Side-chain changes in an antibody Fv against a DUF5997 family protein

The starting design was an antibody Fv that sat against a largely helical patch of a DUF5997 family protein from Allokutzneria. All structures and binding effects described here were predicted, not measured.

Target sequence: MKSPKSQTMKPSTAAKKLEVYLEATPAEFQEGVVSREELNALQADPPQWLRDLRRDGPFPRQVLALKLGVSISGLARGGITEALTSDQVEEIKAANPDWLRRERSVQVETLKEAARLKQRKAAQDH

Starting design: VH: EVQLVQSGAEVKKPGESLRISCKGSGYTFKDNWIEWVRQMPGKGLEWMGDINPGDSATTYSPSFQGHVTISADKSISTAYLQWSSLKASDTAMYYCARPNYDMGISFAYWGQGTLVTVSS VL: DIVMTQTPLSLPVTPGEPASISCKSSQSLLLSAISKNFLTWYLQKPGQSPQLLIYWASNRVSGVPDRFSGSGSGTDFTLKISRVEAEDVGVYYCQNQFTSDQTFGQGTKLEIK

Predicted starting complex, target first:
Amino acid sequence: MKSPKSQTMKPSTAAKKLEVYLEATPAEFQEGVVSREELNALQADPPQWLRDLRRDGPFPRQVLALKLGVSISGLARGGITEALTSDQVEEIKAANPDWLRRERSVQVETLKEAARLKQRKAAQDH
Amino acid sequence: EVQLVQSGAEVKKPGESLRISCKGSGYTFKDNWIEWVRQMPGKGLEWMGDINPGDSATTYSPSFQGHVTISADKSISTAYLQWSSLKASDTAMYYCARPNYDMGISFAYWGQGTLVTVSS
Amino acid sequence: DIVMTQTPLSLPVTPGEPASISCKSSQSLLLSAISKNFLTWYLQKPGQSPQLLIYWASNRVSGVPDRFSGSGSGTDFTLKISRVEAEDVGVYYCQNQFTSDQTFGQGTKLEIK
């Protein structure tokens, strides 16, 4: 039986929460709305299409940034404007263009500084 | 509003040391690589090397490795190019440059140049 | 070490006529996975610092006139000016930005004859 009226979301919002590229999801997923219950079910017991997207891509921008170790703006500076597959990500890593080395260096330092500032702010609040 | 302002022209003798500077403003200095480019009188552009001011990581052109030192002081948003012992062949214009956020890693911002003259 | 070879080194042009500059690299500048070439074009006008014209081989910087176009891939690149104007005088440089040694070409001096 259906529960009382559920919260729903656009497929684009659900795809973001699932960390997958919307355009690569099944047509049925793209055509409807997604309830909170449906999203929770997908997370708890991922169907094959979701497992395949998470393993092989194509990956959305936020996932690509994490996999390459760069910022989202760093992806853009490297000319990455489309979703990429796992094979393309590995090809980029193997080619090791100078852009990737430079962006990783900046991203690592950015994350270290953010952590230091968070620690300093937490100490001040006490 | 991004600006790179370089130190003034220098007249030196062979064997003297020199450090020239490039001060960045209008952006987060430590998050952006700084490039150094030499231009000898009447000649083309030569990439010398670069530095990440955040961690002081440097890369040198093979032609300049061991001949110059690139450094930075992120606390004052300044990069440096340094010689321990100048040669007459170091006579050139020296530019600093940095990439743009929106146009790949291409050198979108350039300093005004520092003319270094080394003569006996 | 990567070598960037520009031709011609000197390019006299009658105003209103086209110009074409070749840049060849000793190795590919193409990142195949994303079909992007890490090749940049600059103009240095007389007495000025260099200015960026084109990035990723073919992308014009905002404010650069559309008479400038870049093309090519891998090792062979071309900068074209469809109708040369007096303000286009200066030295044009290509640059490799694929490898850590970000080598420039020798430059092509464009001048009005």

Numbering runs sequentially along each chain, and binder residues are marked VH or VL. VH Glu35 and Asp50 formed salt bridges with target Arg102, while VH Trp33 packed against it. CDR-L1 and CDR-L2 covered the stretch from target Arg77 to Trp99. Each variant was built from, and compared with, the best design so far, called the working design.

Variant 1 combined VH K30F, G54E and Y101L with VL F98N, and was predicted to grip the target far more loosely. VL Phe98 had packed on target Pro97 and shared a backbone hydrogen bond with target Asp98, while the other three sites were peripheral. No reliable complex emerged, so the cause was uncertain, though asparagine offers proline little nonpolar surface.

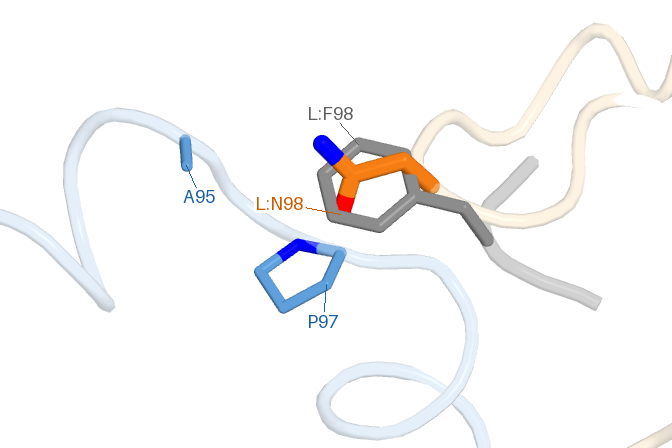
VL F98N near target Ala95 and Pro97, with the old side chain gray, the new one orange and target residues blue. Each close-up shows one of several predicted models, with close polar atoms joined by dashes; the text goes by what most predictions agree on, which may be fewer bonds.

In variant 2, VH W33F and Y101P with VL K36I and F98Y left predicted affinity about the same. VH Phe33 lacked tryptophan's hydrogen bond to the target Arg102 backbone but added packing on target Val106. VL Tyr98 preserved both of phenylalanine's contacts, as might be expected of so similar a ring.

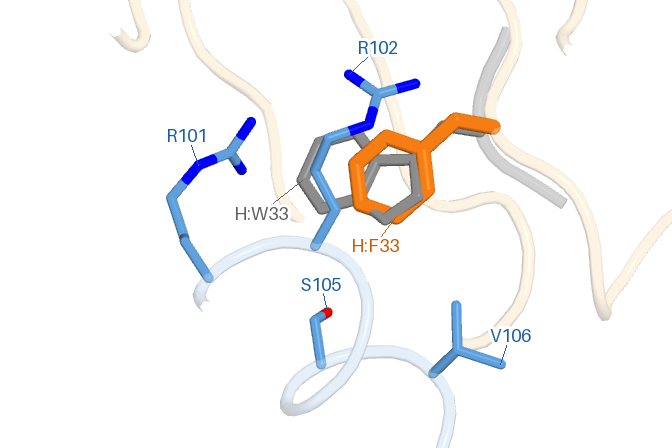
VH W33F near target Arg101, Arg102, Ser105 and Val106.

Variant 3 carried only VH W33F and VL K36I, and its predicted affinity held steady. VL Ile36 packed on target Gly79 as lysine had, and VH Phe33 again traded a hydrogen bond for packing, perhaps an even exchange. The starting design remained the working design.

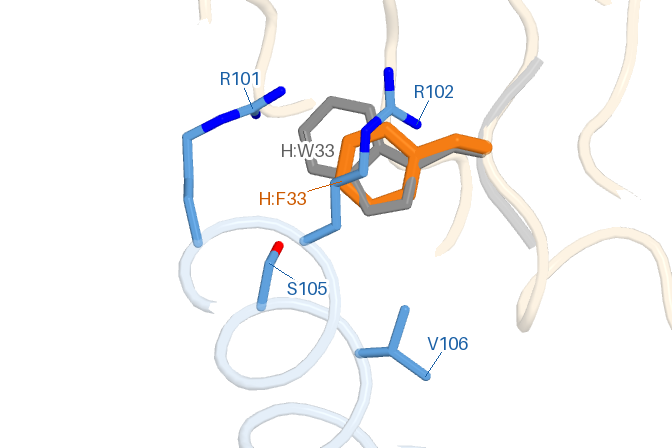
VH W33F beside target Arg101, Arg102, Ser105 and Val106.

With VH T59L and N100E and VL K36R and F98W in place, variant 4 had much weaker predicted binding. Its placement was too uncertain to read contacts from. Leucine could not supply VH Thr59's hydrogen bond to target Arg101, and tryptophan may have been too bulky beside target Pro97.

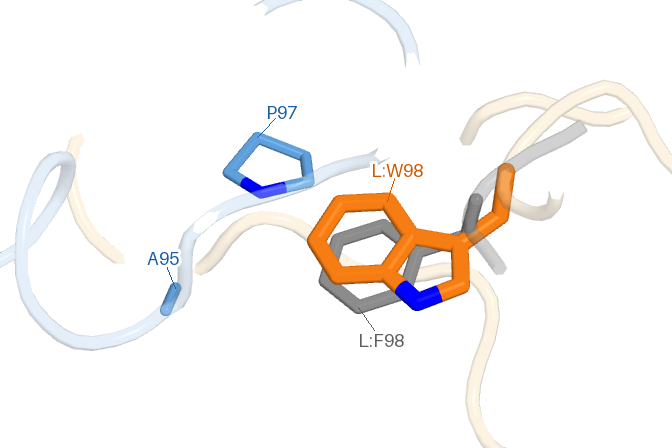
VL F98W near target Ala95 and Pro97.

Modeling suggested that variant 5, with VH D31Y, N52R, N100T and G104R, scarcely changed binding. VH Asn52 had hydrogen-bonded to target Ser105. Arginine did too, also reaching that residue's backbone and packing on target Val106 and Glu109. Lost packing on target Pro97 and Arg77 by VL may have offset these additions.

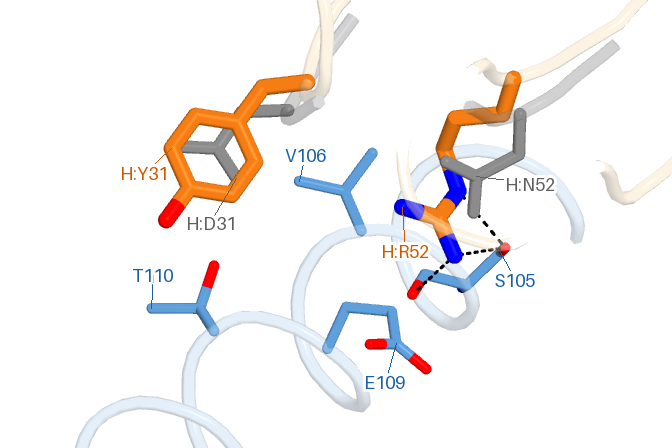
VH N52R and D31Y near target Ser105, Val106, Glu109 and Thr110.

Once VH W33I, N52L and D55F and VL S32R were made, variant 6 was predicted to hold the target more loosely. The three nonpolar VH replacements gave up hydrogen bonds to target Arg102 and Ser105, and VH Ile105 lost its packing on target Trp99. New contact with target Val106 apparently did not compensate.

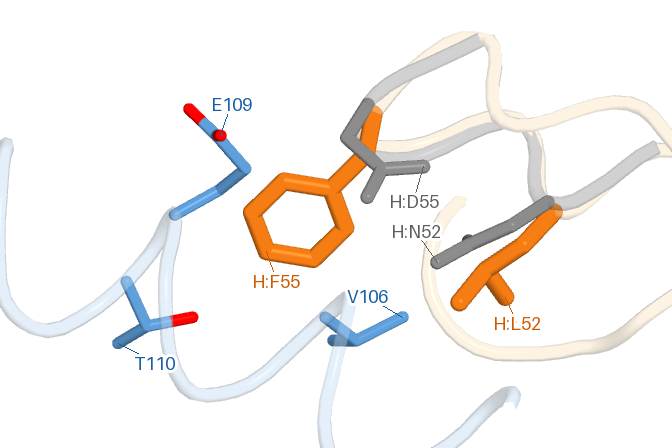
VH D55F and N52L near target Val106, Glu109 and Thr110, with the old binder laid onto the new pose.

In variant 7, VH N52S, G54L and G104I with VL S100G sharply weakened predicted affinity. VH Leu54 and Ile104 packed on target Glu109 and Arg77, which the glycines had only grazed. However, VH Ser52 lost the hydrogen bond to target Ser105, and CDR-L1 lost packing on target Gly78, Gly79 and Pro97. The added bulk may have shifted the Fv.

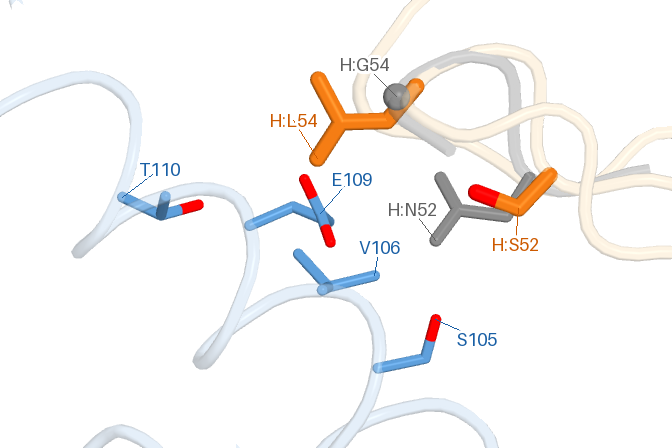
VH G54L and N52S near target Ser105, Val106, Glu109 and Thr110.

Variant 8 introduced VH W33F and T59I with VL L31P and F98V, and predicted affinity fell steeply. No dependable pose was found. W33F had been tolerated before, so suspicion fell on the other substitutions, which altered residues that had touched target Arg101, Ile92 and Pro97.

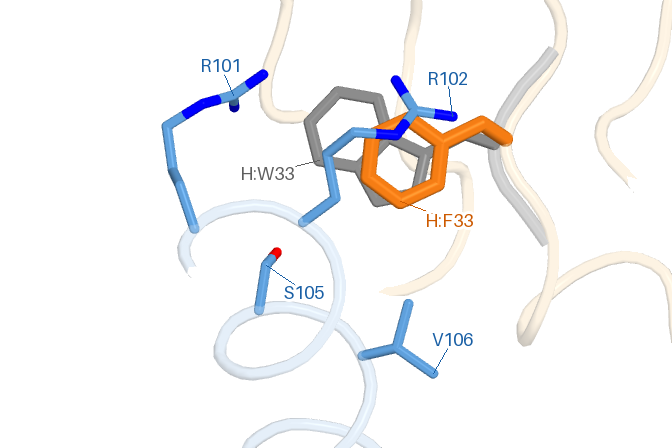
VH W33F near target Arg101, Arg102, Ser105 and Val106, with the variant laid onto the earlier design's pose.

With VL K36I and F38L, variant 9 showed far weaker predicted binding. VL Phe38 had rested on target Gly78 and Trp99, and K36I had been tolerated earlier. Losing the ring may therefore have mattered in this particular background, but the model gave no trustworthy complex to check.

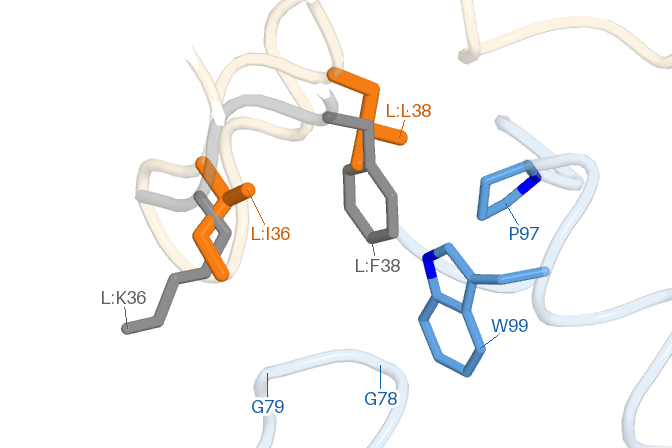
VL F38L and K36I near target Gly78, Gly79, Pro97 and Trp99.

Modeling suggested that VH D50E and G104Q with VL K36R and F98I, in variant 10, greatly loosened binding. The pose was again unresolved. Glutamate kept VH Asp50's charge but may have fitted target Arg102 poorly, and VL Phe98's ring was once more removed from target Pro97.

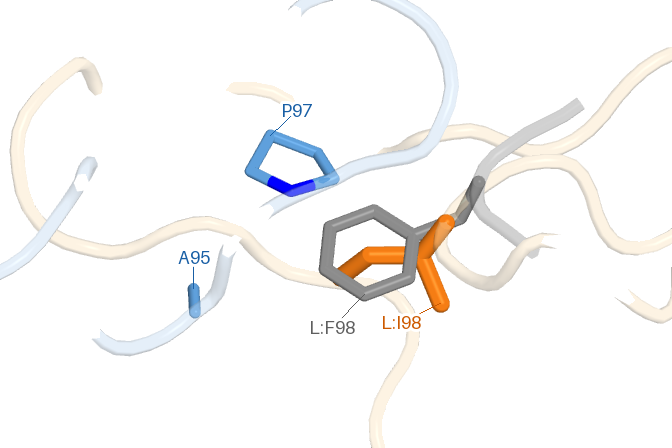
VL F98I near target Ala95 and Pro97.

Variant 11, with VH G54A and I105Y and VL S32K and K36I, was predicted to grip the target more tightly. VH Ile105 had packed only on target Trp99. Tyrosine also packed on target Arg102 and Glu103 and hydrogen-bonded to the latter, its ring and hydroxyl plausibly suiting this mixed aromatic and charged surface. VH Ala54 packed on target Glu109, VL Lys32 made a backbone hydrogen bond to target Glu91, and VL Ile36 stayed on target Gly79. Hydrogen bonds to target Gln88, Arg102 and Ser105 were lost, while VH Asp50 gained a salt bridge to target Arg101. No substitution could be credited alone, and all four entered the working design.

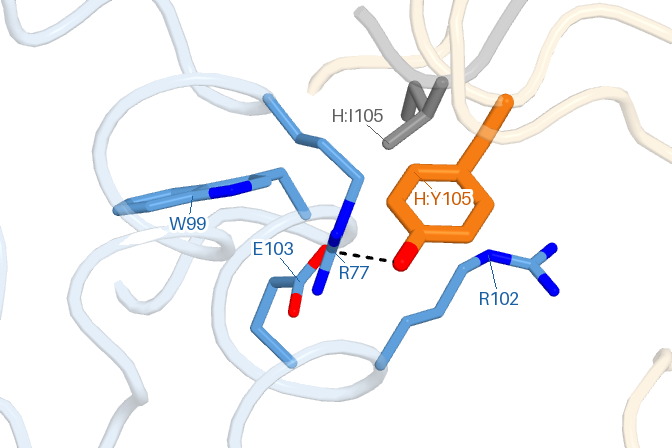
VH I105Y near target Arg77, Trp99, Arg102 and Glu103.

In variant 12, VH A57K and Y101P improved predicted affinity. VH position 57 made no lasting contact before or after, and VH Pro101 only brushed target Arg77, where tyrosine had packed. VL Phe38 gained packing on target Pro97, and VH Asn52 lost its hydrogen bond to target Ser105. These contacts did not explain the gain, though proline may have stiffened CDR-H3. Both substitutions joined the working design.

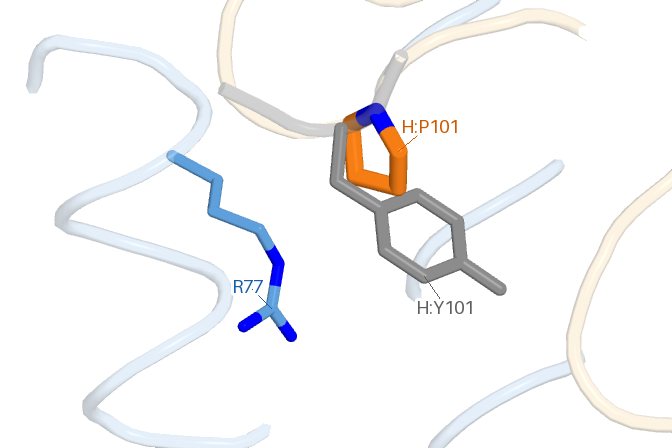
VH Y101P near target Arg77.

Variant 13 brought in VH D50S and A54V with VL I36L and F38Y, and predicted affinity stayed level. VH Ser50 gave up the salt bridges to target Arg101 and Arg102, and VH Val54 lost contact with target Glu109. VL Tyr38 left target Pro97 but hydrogen-bonded to target Trp99 and the Gly78 backbone, possibly balancing those losses. The working design was unchanged.

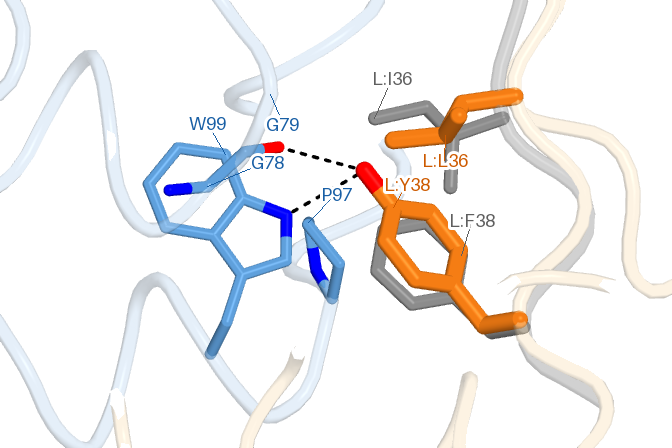
VL F38Y and I36L near target Gly78, Gly79, Pro97 and Trp99.

With VH A54L and P101L in place, predicted binding was weaker for variant 14. VH Leu54 packed on target Glu109 as alanine had, VH Leu101 packed on target Arg77, and hydrogen bonds to target Ser105 returned. Yet VL lost packing on target Glu91 and Pro97, suggesting that extra VH bulk had disturbed the fit of VL.

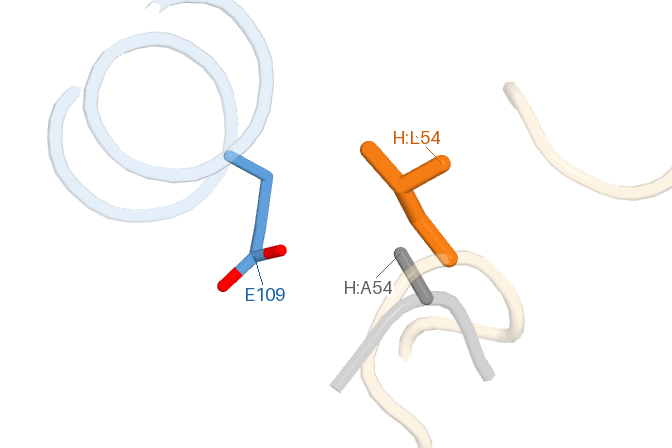
VH A54L near target Glu109.

Modeling suggested that VH N52L and VL F38L, in variant 15, left binding essentially unchanged. VH Leu52 packed on target Ser105 and Val106, where asparagine had made little contact, and VL Leu38 packed on target Trp99 instead of Pro97. Unlike in variant 9, this background tolerated losing the ring. Neither substitution was kept.

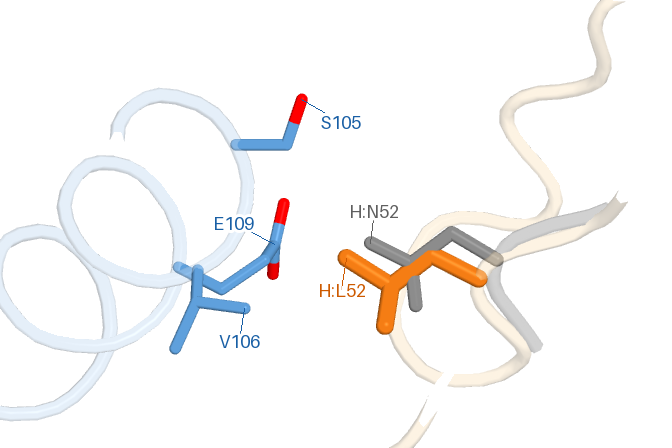
VH N52L near target Ser105, Val106 and Glu109.

Variant 12 was the best overall, with far stronger predicted binding than the starting design and a confidently modeled interface. It carried VH G54A, A57K, Y101P and I105Y, and VL S32K and K36I.

Final design: VH: EVQLVQSGAEVKKPGESLRISCKGSGYTFKDNWIEWVRQMPGKGLEWMGDINPADSKTTYSPSFQGHVTISADKSISTAYLQWSSLKASDTAMYYCARPNPDMGYSFAYWGQGTLVTVSS VL: DIVMTQTPLSLPVTPGEPASISCKSSQSLLLKAISINFLTWYLQKPGQSPQLLIYWASNRVSGVPDRFSGSGSGTDFTLKISRVEAEDVGVYYCQNQFTSDQTFGQGTKLEIK

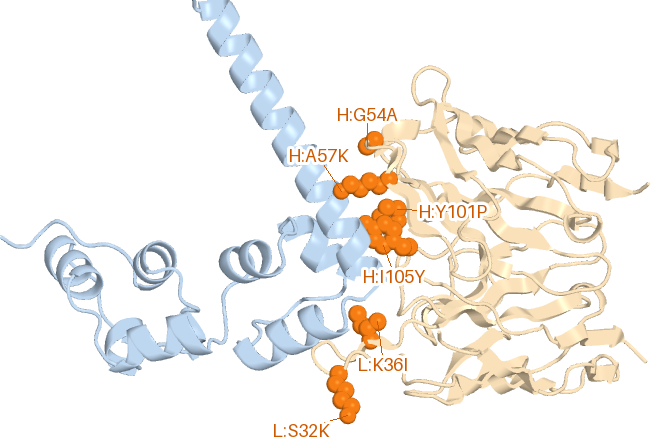
The whole final complex, with the target pale blue, the binder pale orange and side chains that differ from the start as orange spheres.

The predictions favored a binder that surrounded target Arg101 and Arg102 with acidic and polar groups, supplied by VH Glu35, Asp50 and Thr59 and VL Ser100 and Gln102, although VH Asp50 was replaceable in one combination. They also favored an aromatic ring at VH 33 and tyrosine at VH 105, spanning target Trp99, Arg102 and Glu103. Nonpolar side chains at VL 31, 33, 34, 36, 38 and 56 covered the target's Arg77 to Ile80 stretch, Ile92 and Pro97. Alanine at VH 54 and proline at VH 101 accompanied the gains.

The predictions argued against leucine or glutamate at VH 54, leucine at VH 101, nonpolar replacements at VH 59, and departing from phenylalanine or tyrosine at VL 98, though each was tried only alongside other substitutions. Extra contacts from VH brought no predicted benefit when VL lost its packing on target Pro97.